# Shaping a nanobody interface against TusB

The target is the sulfurtransferase TusB from Vibrio: MLHIVKDTAKLALAQRYCLAEDSIILVEEAVYMSNPSAGSFLLLDDLNRVYVLLEDLCARGVQDLCSVQITKVDFSGLVELTTNHEKSITW

The starting binder is a nanobody of 116 residues: QLQLVESGGGLVQAGGSMRLSCAASGTFDLGMMGWHRQAPGKQRELVAKIVDGTPTYDDSVKGRFTISRDNTKNTVYLQMNSLKVEDTAVYYCAALDRENLGKGYWGQGTQVTVSS

Folding the sequences together gives this model.
């Protein structure tokens, strides 16, 4: 399952429902969590399953602050993520 | 308020070893404790963490660093072996309080310098 996280308040719950094959993508305001100096970065349990939408980083001017330990994807990569999972859920 | 107190940093020769410690004040129930580092001119990066007793490591330190935790003292340790010049950084302790999941805590950092 792909977990699309728009709201940082919902991340803890989304991660509790993650199965081993599940992925998380940070979009909209949740992209701020990708900054490795931010306290909210610490909420990410497993960086290997975490993606962040590049367009939303760029719209906020913070693409250069994103952790290199998190995978950035563009809209094309988001479509690929949705096709690699049977379903997605938005938080 | 949660406070993280780090110790153990300093100067070491390449190939050497060093042990970092970080104690959390009080009786908080910490769901995660870990270590991050920041080298000059680079972003802070995750080095190792323990979540519910399960350690995870960045690939650059696997096999050389060992994280461990004493839950009775809310203390986390980082044993660093086979140190390289590239390991030179400020090392930050990090923790999450299970009762305040919206907030992570950082220590003040301790300098580790690896000389050749």
């Amino acid at each position: 399952m792909l977990h699309i996280v728009k709201d940082t308040a919902k991340l803890a719950l989304a991660q509790r429902y993650c199965l081993a094959e599940d992925s998380i993508i940070l979009v909209e305001e949740a992209v701020y969590m990708s900054n490795p100096s931010a306290g909210s970065f610490l909420l990410l349990d497993d960086l290997n399953r975490v993606y962040v939408l590049l367009e939303d980083l760029c719209a906020r001017g913070v693409q250069d602050l994103c952790s290199v330990q998190i995978t950035k994807v563009d809209f094309s990569g988001l479509v690929e993520l949705t096709t690699n999972h049977e379903k997605s859920i938005t938080w | 308020q949660l406070q993280l107190v780090e110790s153990g940093g300093g100067l070491v020769q390449a190939g050497g070893s060093m042990r970092l410690s970080c104690a959390a004040s009080g009786t908080f129930d910490l769901g995660m404790m870990g270590w991050h580092r920041q080298a000059p001119g680079k972003q802070r990066e995750l080095v190792a963490k323990i979540v519910d007793g399960t350690p995870t490591y960045d690939d650059s330190v696997k096999g050389r660093f060992t994280i461990s935790r004493d839950n009775t003292k809310n203390t986390v340790y980082l044993q660093m072996n086979s140190l390289k010049v590239e390991d030179t950084a400020v090392y930050y302790c990090a923790a999450l309080d299970r009762e305040n999941l919206g907030k992570g805590y950082w220590g003040q950092g301790t300098q580790v310098t690896v000389s050749s």

The site centres on target Leu42, a helical residue surrounded by binder Met32, His36, Ala94, Leu96 and Trp106. Binder Gln43 reaches the target loops at Pro36 and Cys66 to Val68, while binder Leu46, Lys49 and Asp58 add further hydrogen bonds. Residues are numbered sequentially along each chain, without an antibody numbering scheme.

Structures and binding changes alike are a model's predictions for each variant, not measurements. Each trial mutates the running best and is compared with it.

## The surroundings of target Leu42

Trial 1 makes Y105H in CDR3, and predicted affinity is higher. Both rings only graze target Leu42, but with histidine present, binder Lys103 rests against target Gly39 and binder Gly104 forms a backbone-to-backbone hydrogen bond with it. The smaller ring may let the loop settle closer to the helix. Y105H is carried forward.

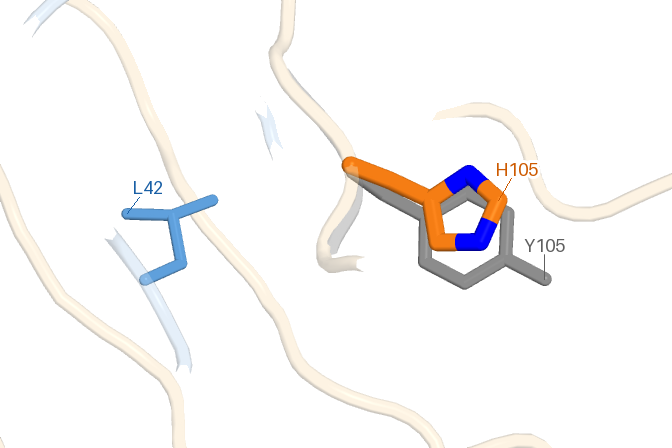
Y105H beside target Leu42, with the old side chain in gray, the new one in orange and target residues in blue. The close-ups each come from a single predicted structure, whose polar contacts are dashed; the text follows the consensus of the predictions, so the two can differ.

Trial 2, M32L in CDR1, scores far below the running best. Methionine lies against target Leu42, whereas the leucine variant cannot be placed reliably on the target. Both residues are hydrophobic, so the difference probably lies in shape: a flexible, unbranched chain can fit where a branched one cannot.

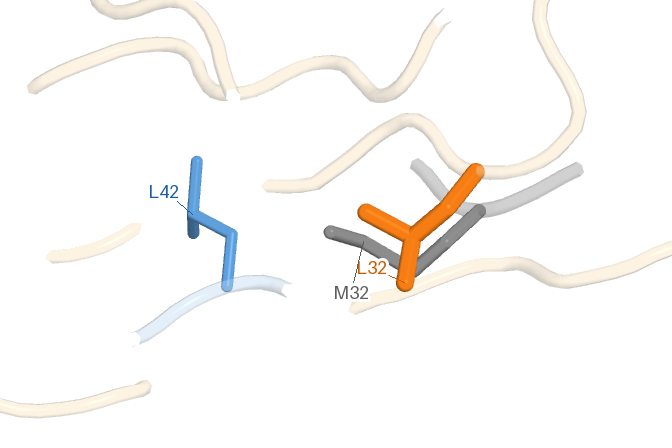
M32L beside target Leu42.

In trial 3, A94H at the base of CDR3 is predicted to be very harmful. The alanine methyl group contacts target Leu42, and with histidine there is no dependable model of the complex. A polar ring probably crowds the space that the target leucine occupies.

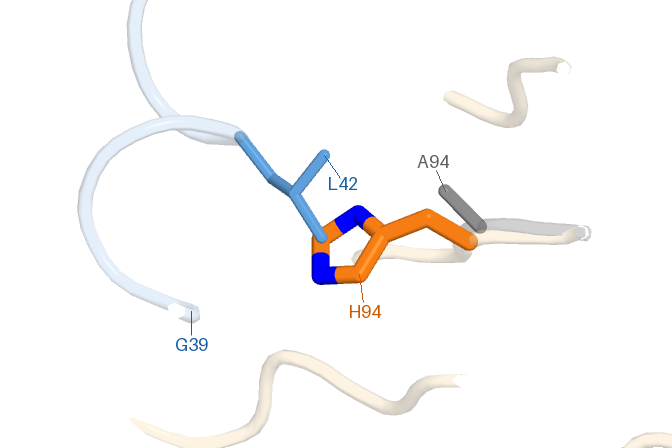
A94H laid onto the earlier design's pose, with target Gly39 and Leu42.

## Backbone hydrogen bonds and the base of CDR3

Trial 4 introduces G104Y in CDR3, and predicted affinity is far lower. Glycine supplies the backbone bond to target Gly39, while the tyrosine variant finds no convincing binding position. Such a bond requires two main chains to approach closely, which an aromatic side chain could prevent.

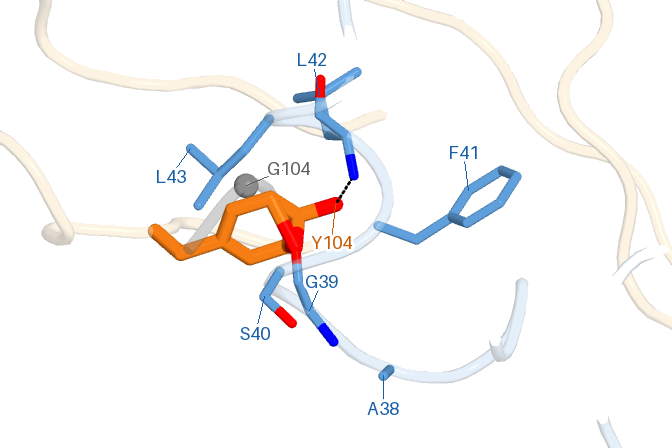
G104Y with the target stretch from Ala38 to Leu43.

Trial 5 turns to CDR2 with K49G, which scores far below the running best. Lysine lies against target Asp45 and donates hydrogen bonds to the backbone of target Leu44 and Asp45. Glycine has no side chain to do either, and the binder's placement becomes uncertain. Added backbone flexibility may also contribute.

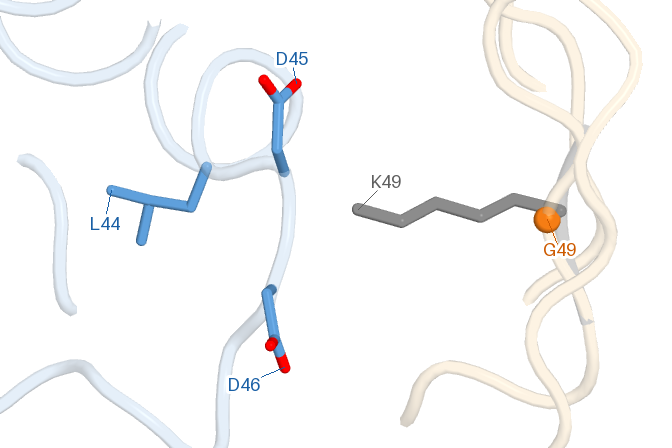
K49G laid onto the earlier design's pose, with target Leu44, Asp45 and Asp46.

With G104V in trial 6, predicted affinity is much lower. The arrangement that bonds this position to target Gly39 gives way to an unreliable model. Valine is considerably smaller than tyrosine, which suggests that even modest bulk is too much here.

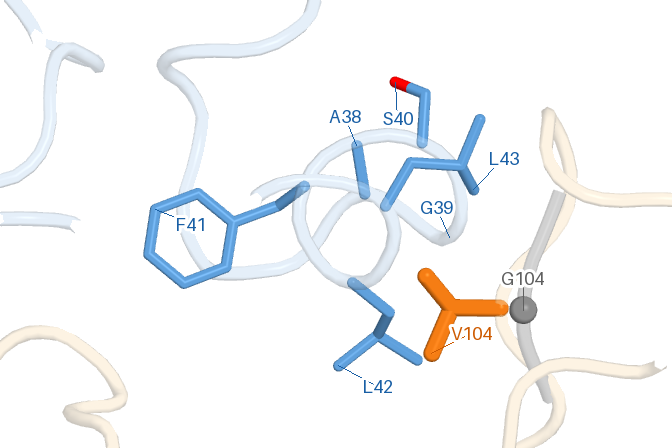
G104V laid onto the earlier design's pose, with target Ala38 to Leu43.

Trial 7 places A95W in CDR3 and is predicted to be very harmful. Alanine has only marginal contact with target Leu42, yet the tryptophan variant has no well-defined binding mode. Lost contact hardly explains this; the large ring may instead disturb the binder's own packing beneath the loop.

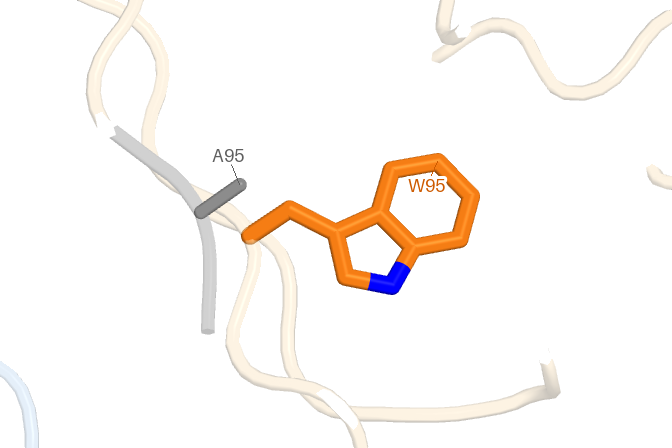
A95W, with no target residue near enough to be drawn.

## The CDR3 loop and the target helices

Trial 8, G102I in CDR3, scores above the running best. Glycine just brushes target Leu43, while isoleucine also reaches lightly toward target Thr8 and Ser40. Elsewhere, binder His36, Arg44 and Leu46 lose their contacts with target Phe41, Pro36 and Leu47, respectively. These changes do not clearly explain the gain, though isoleucine may stiffen the loop or cover some hydrophobic surface. G102I joins Y105H in the running best.

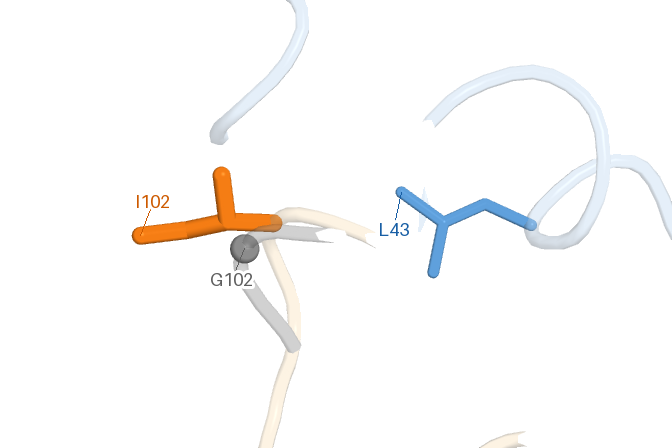
G102I beside target Leu43.

In trial 9, E99S in CDR3 is predicted to be harmless but no real help. Neither glutamate nor serine keeps a lasting contact with the target, which is consistent with the charge mattering little here. The running best retains Glu99.

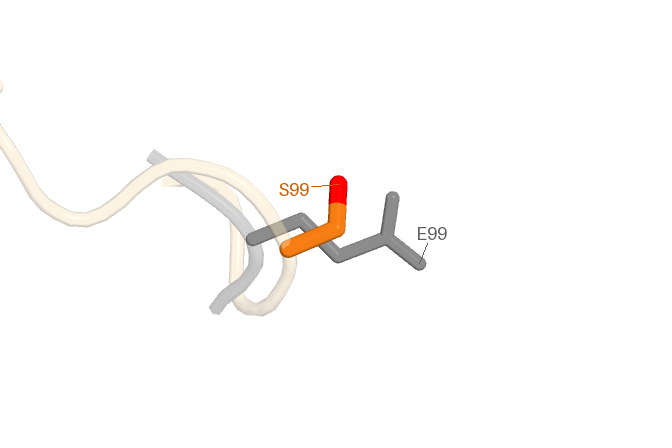
E99S, with no target residue near enough to be drawn.

Trial 10 makes G104I, and predicted affinity is far lower. Where glycine bonds to target Gly39, isoleucine leaves the complex without a trustworthy arrangement. The same substitution is favored two positions earlier, so each glycine in a loop has to be judged in its own setting.

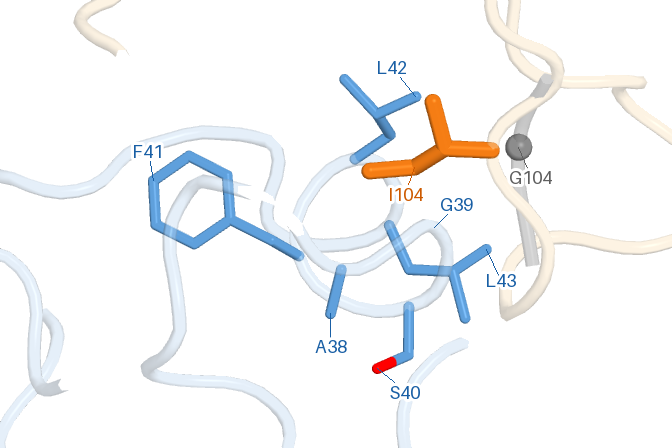
G104I laid onto the earlier design's pose, with target Ala38 to Leu43.

The mutation in trial 11, I102M, scores far below the running best. Methionine replaces isoleucine's light contacts with a firmer one to target Ala9. Binder His36 and Arg44 regain target Phe41 and Pro36, and the backbone of binder Leu46 bonds to target Gln69. These additions do not account for the drop, and they show that more contacts need not mean higher predicted affinity. Ile102 stays.

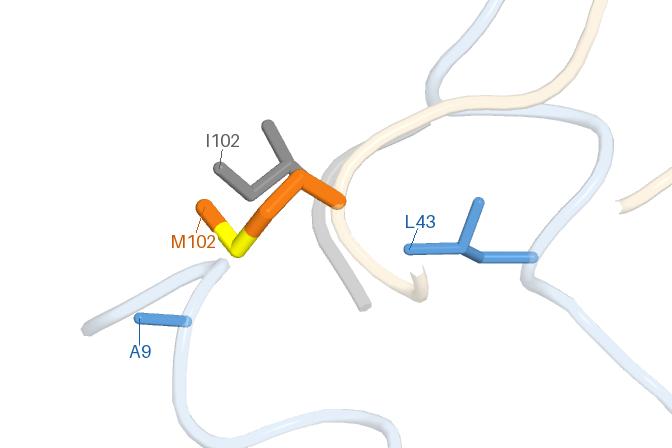
I102M with target Ala9 and Leu43.

Trial 12 makes K103S in CDR3, which is predicted to be helpful. Lysine leans on target Gly39, whereas serine skims target Gly39, Ser40 and Leu43. These residues offer no negative charge for lysine to pair with, so a short, neutral side chain may be easier to accommodate. The running best now carries K103S alongside G102I and Y105H.

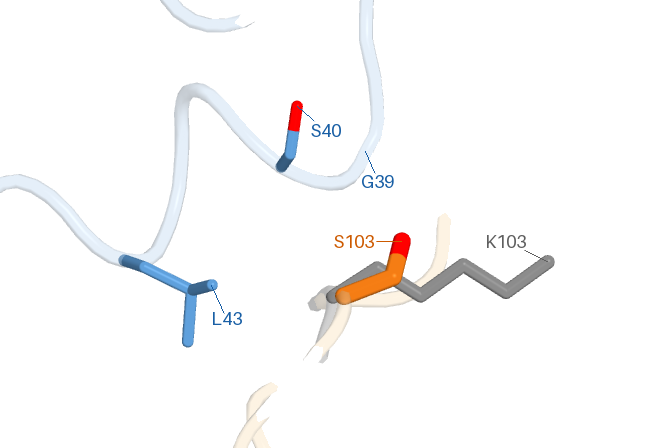
K103S with target Gly39, Ser40 and Leu43.

## The CDR3 positions near target Gly39 to Leu43

With A94V in trial 13, predicted affinity is lower. Valine keeps alanine's contact with target Leu42, and binder His36 picks up target Phe41. The extra methyl groups may nevertheless overfill a snug space, an inference that fits the larger penalty for histidine. Ala94 is retained.

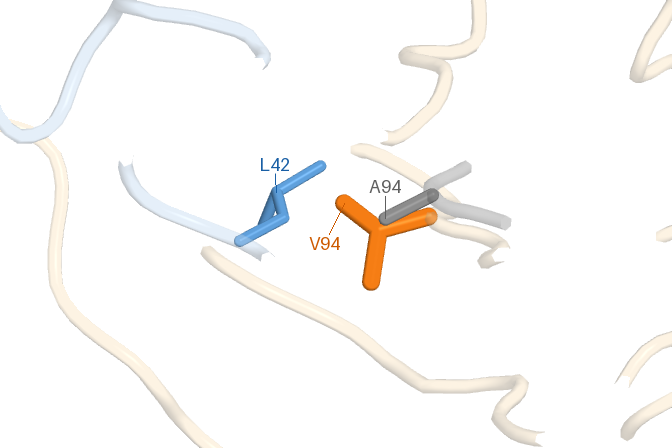
A94V beside target Leu42.

Trial 14, G104D, scores below the running best. The binder adopts a different pose: in place of glycine's bond to target Gly39, aspartate contacts target Leu13 and Tyr17, forms a salt bridge with target Arg16 and hydrogen-bonds to that tyrosine. These are reasonable partners for a carboxylate, but the move suggests that the original pose cannot accommodate it.

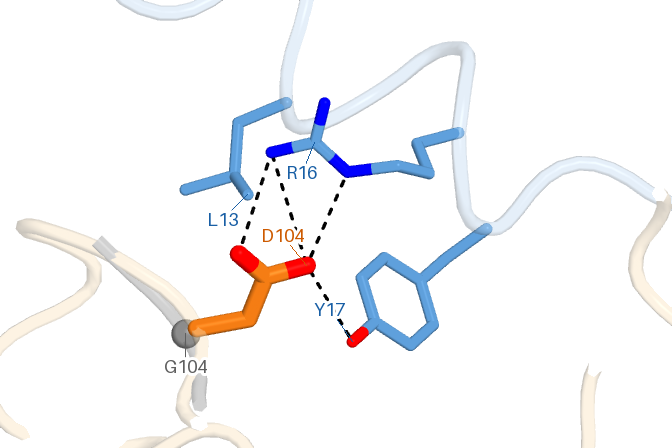
G104D with the old binder laid onto the new pose, beside target Leu13, Arg16 and Tyr17.

In trial 15, G104T is predicted to be very harmful. No credible complex emerges to replace the one bonded to target Gly39. Polar, charged, aliphatic and aromatic replacements all fare worse than glycine, which points to a need for its small size or backbone freedom.

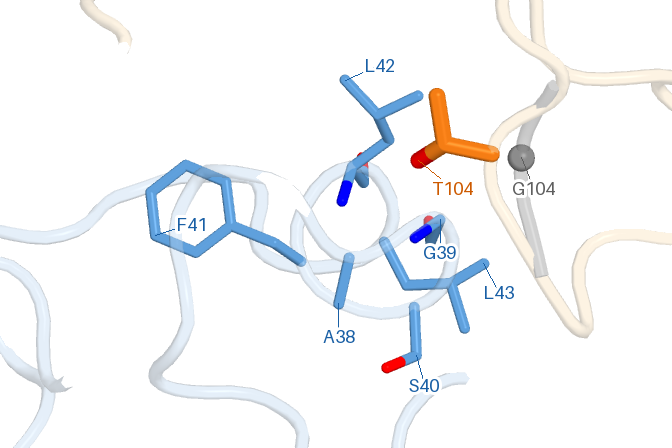
G104T laid onto the earlier design's pose, with target Ala38 to Leu43.

Trial 16 introduces A95L, and predicted affinity is much lower. Alanine scarcely meets target Leu42, but with leucine the binder's position is unresolved. As with tryptophan, crowding within the binder is a plausible cause.

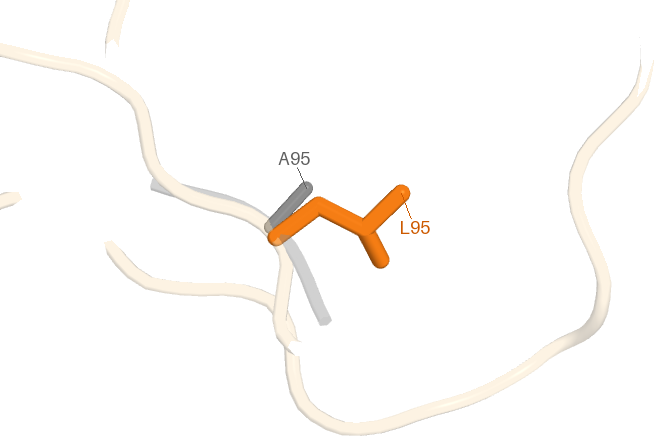
A95L laid onto the earlier design's pose, with no target residue near enough to be drawn.

Trial 17, S103G, scores below the running best. Glycine keeps serine's faint contacts with target Gly39, Ser40 and Leu43, but binder Ile102 loses the contact with target Ala9 that it makes in the running best. Serine may restrain the loop better than glycine while avoiding the bulk of lysine, and it is kept.

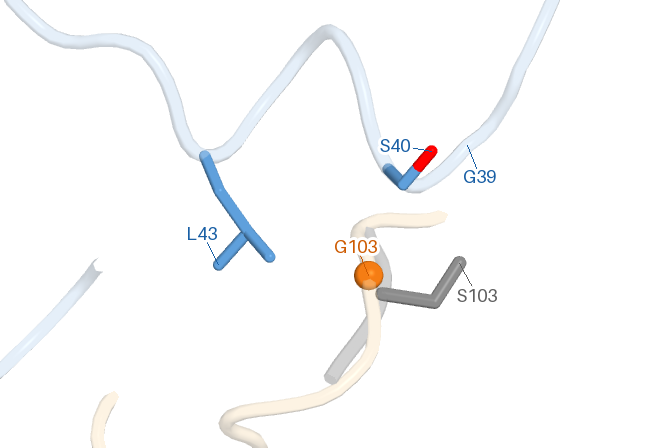
S103G with target Gly39, Ser40 and Leu43.

## The whole interface

The best design overall combines G102I, K103S and Y105H: QLQLVESGGGLVQAGGSMRLSCAASGTFDLGMMGWHRQAPGKQRELVAKIVDGTPTYDDSVKGRFTISRDNTKNTVYLQMNSLKVEDTAVYYCAALDRENLISGHWGQGTQVTVSS

Its predicted affinity is far higher than that of the starting design, although the interface is modelled with only moderate confidence.

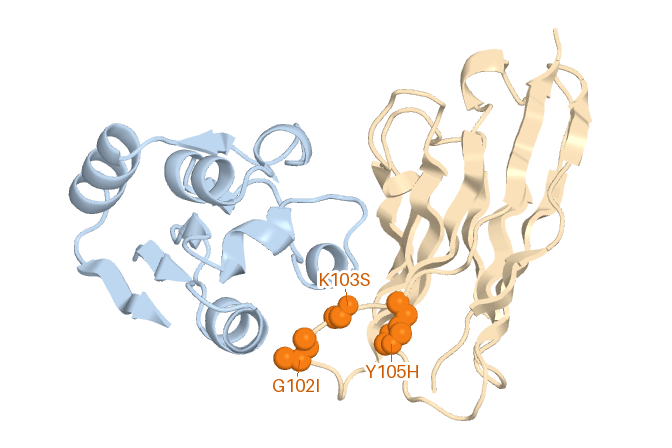
The final complex, with the target in pale blue, the binder in pale orange and the side chains that differ from the start as orange spheres.

The predictions favor a close, largely hydrophobic enclosure for target Leu42, built from binder Met32, His36, Ala94 and Trp106. Binder Leu96, Leu101 and Ile102 extend the nonpolar contact to target Leu43, Ala12 and Ala9, respectively. Hydrogen bonds go to the target's backbone: from binder Gln43 to Cys66 and Val68, from binder Trp106 to Ser37, and from binder Gly104 to Gly39.

Among the binder residues tried, the predictions prefer methionine at 32, alanine at 94 and 95, isoleucine at 102, serine at 103, glycine at 104 and histidine at 105. Position 99 accepts glutamate or serine. Lys49 is favored over glycine where tested, although its contacts are absent from the final interface.

The changes to avoid, by these predictions, are added bulk at 94 or 95, any side chain at 104, and seemingly conservative hydrophobic swaps such as M32L and I102M. This surface appears to reward exact shape, with small residues that let CDR3 lie close to the target.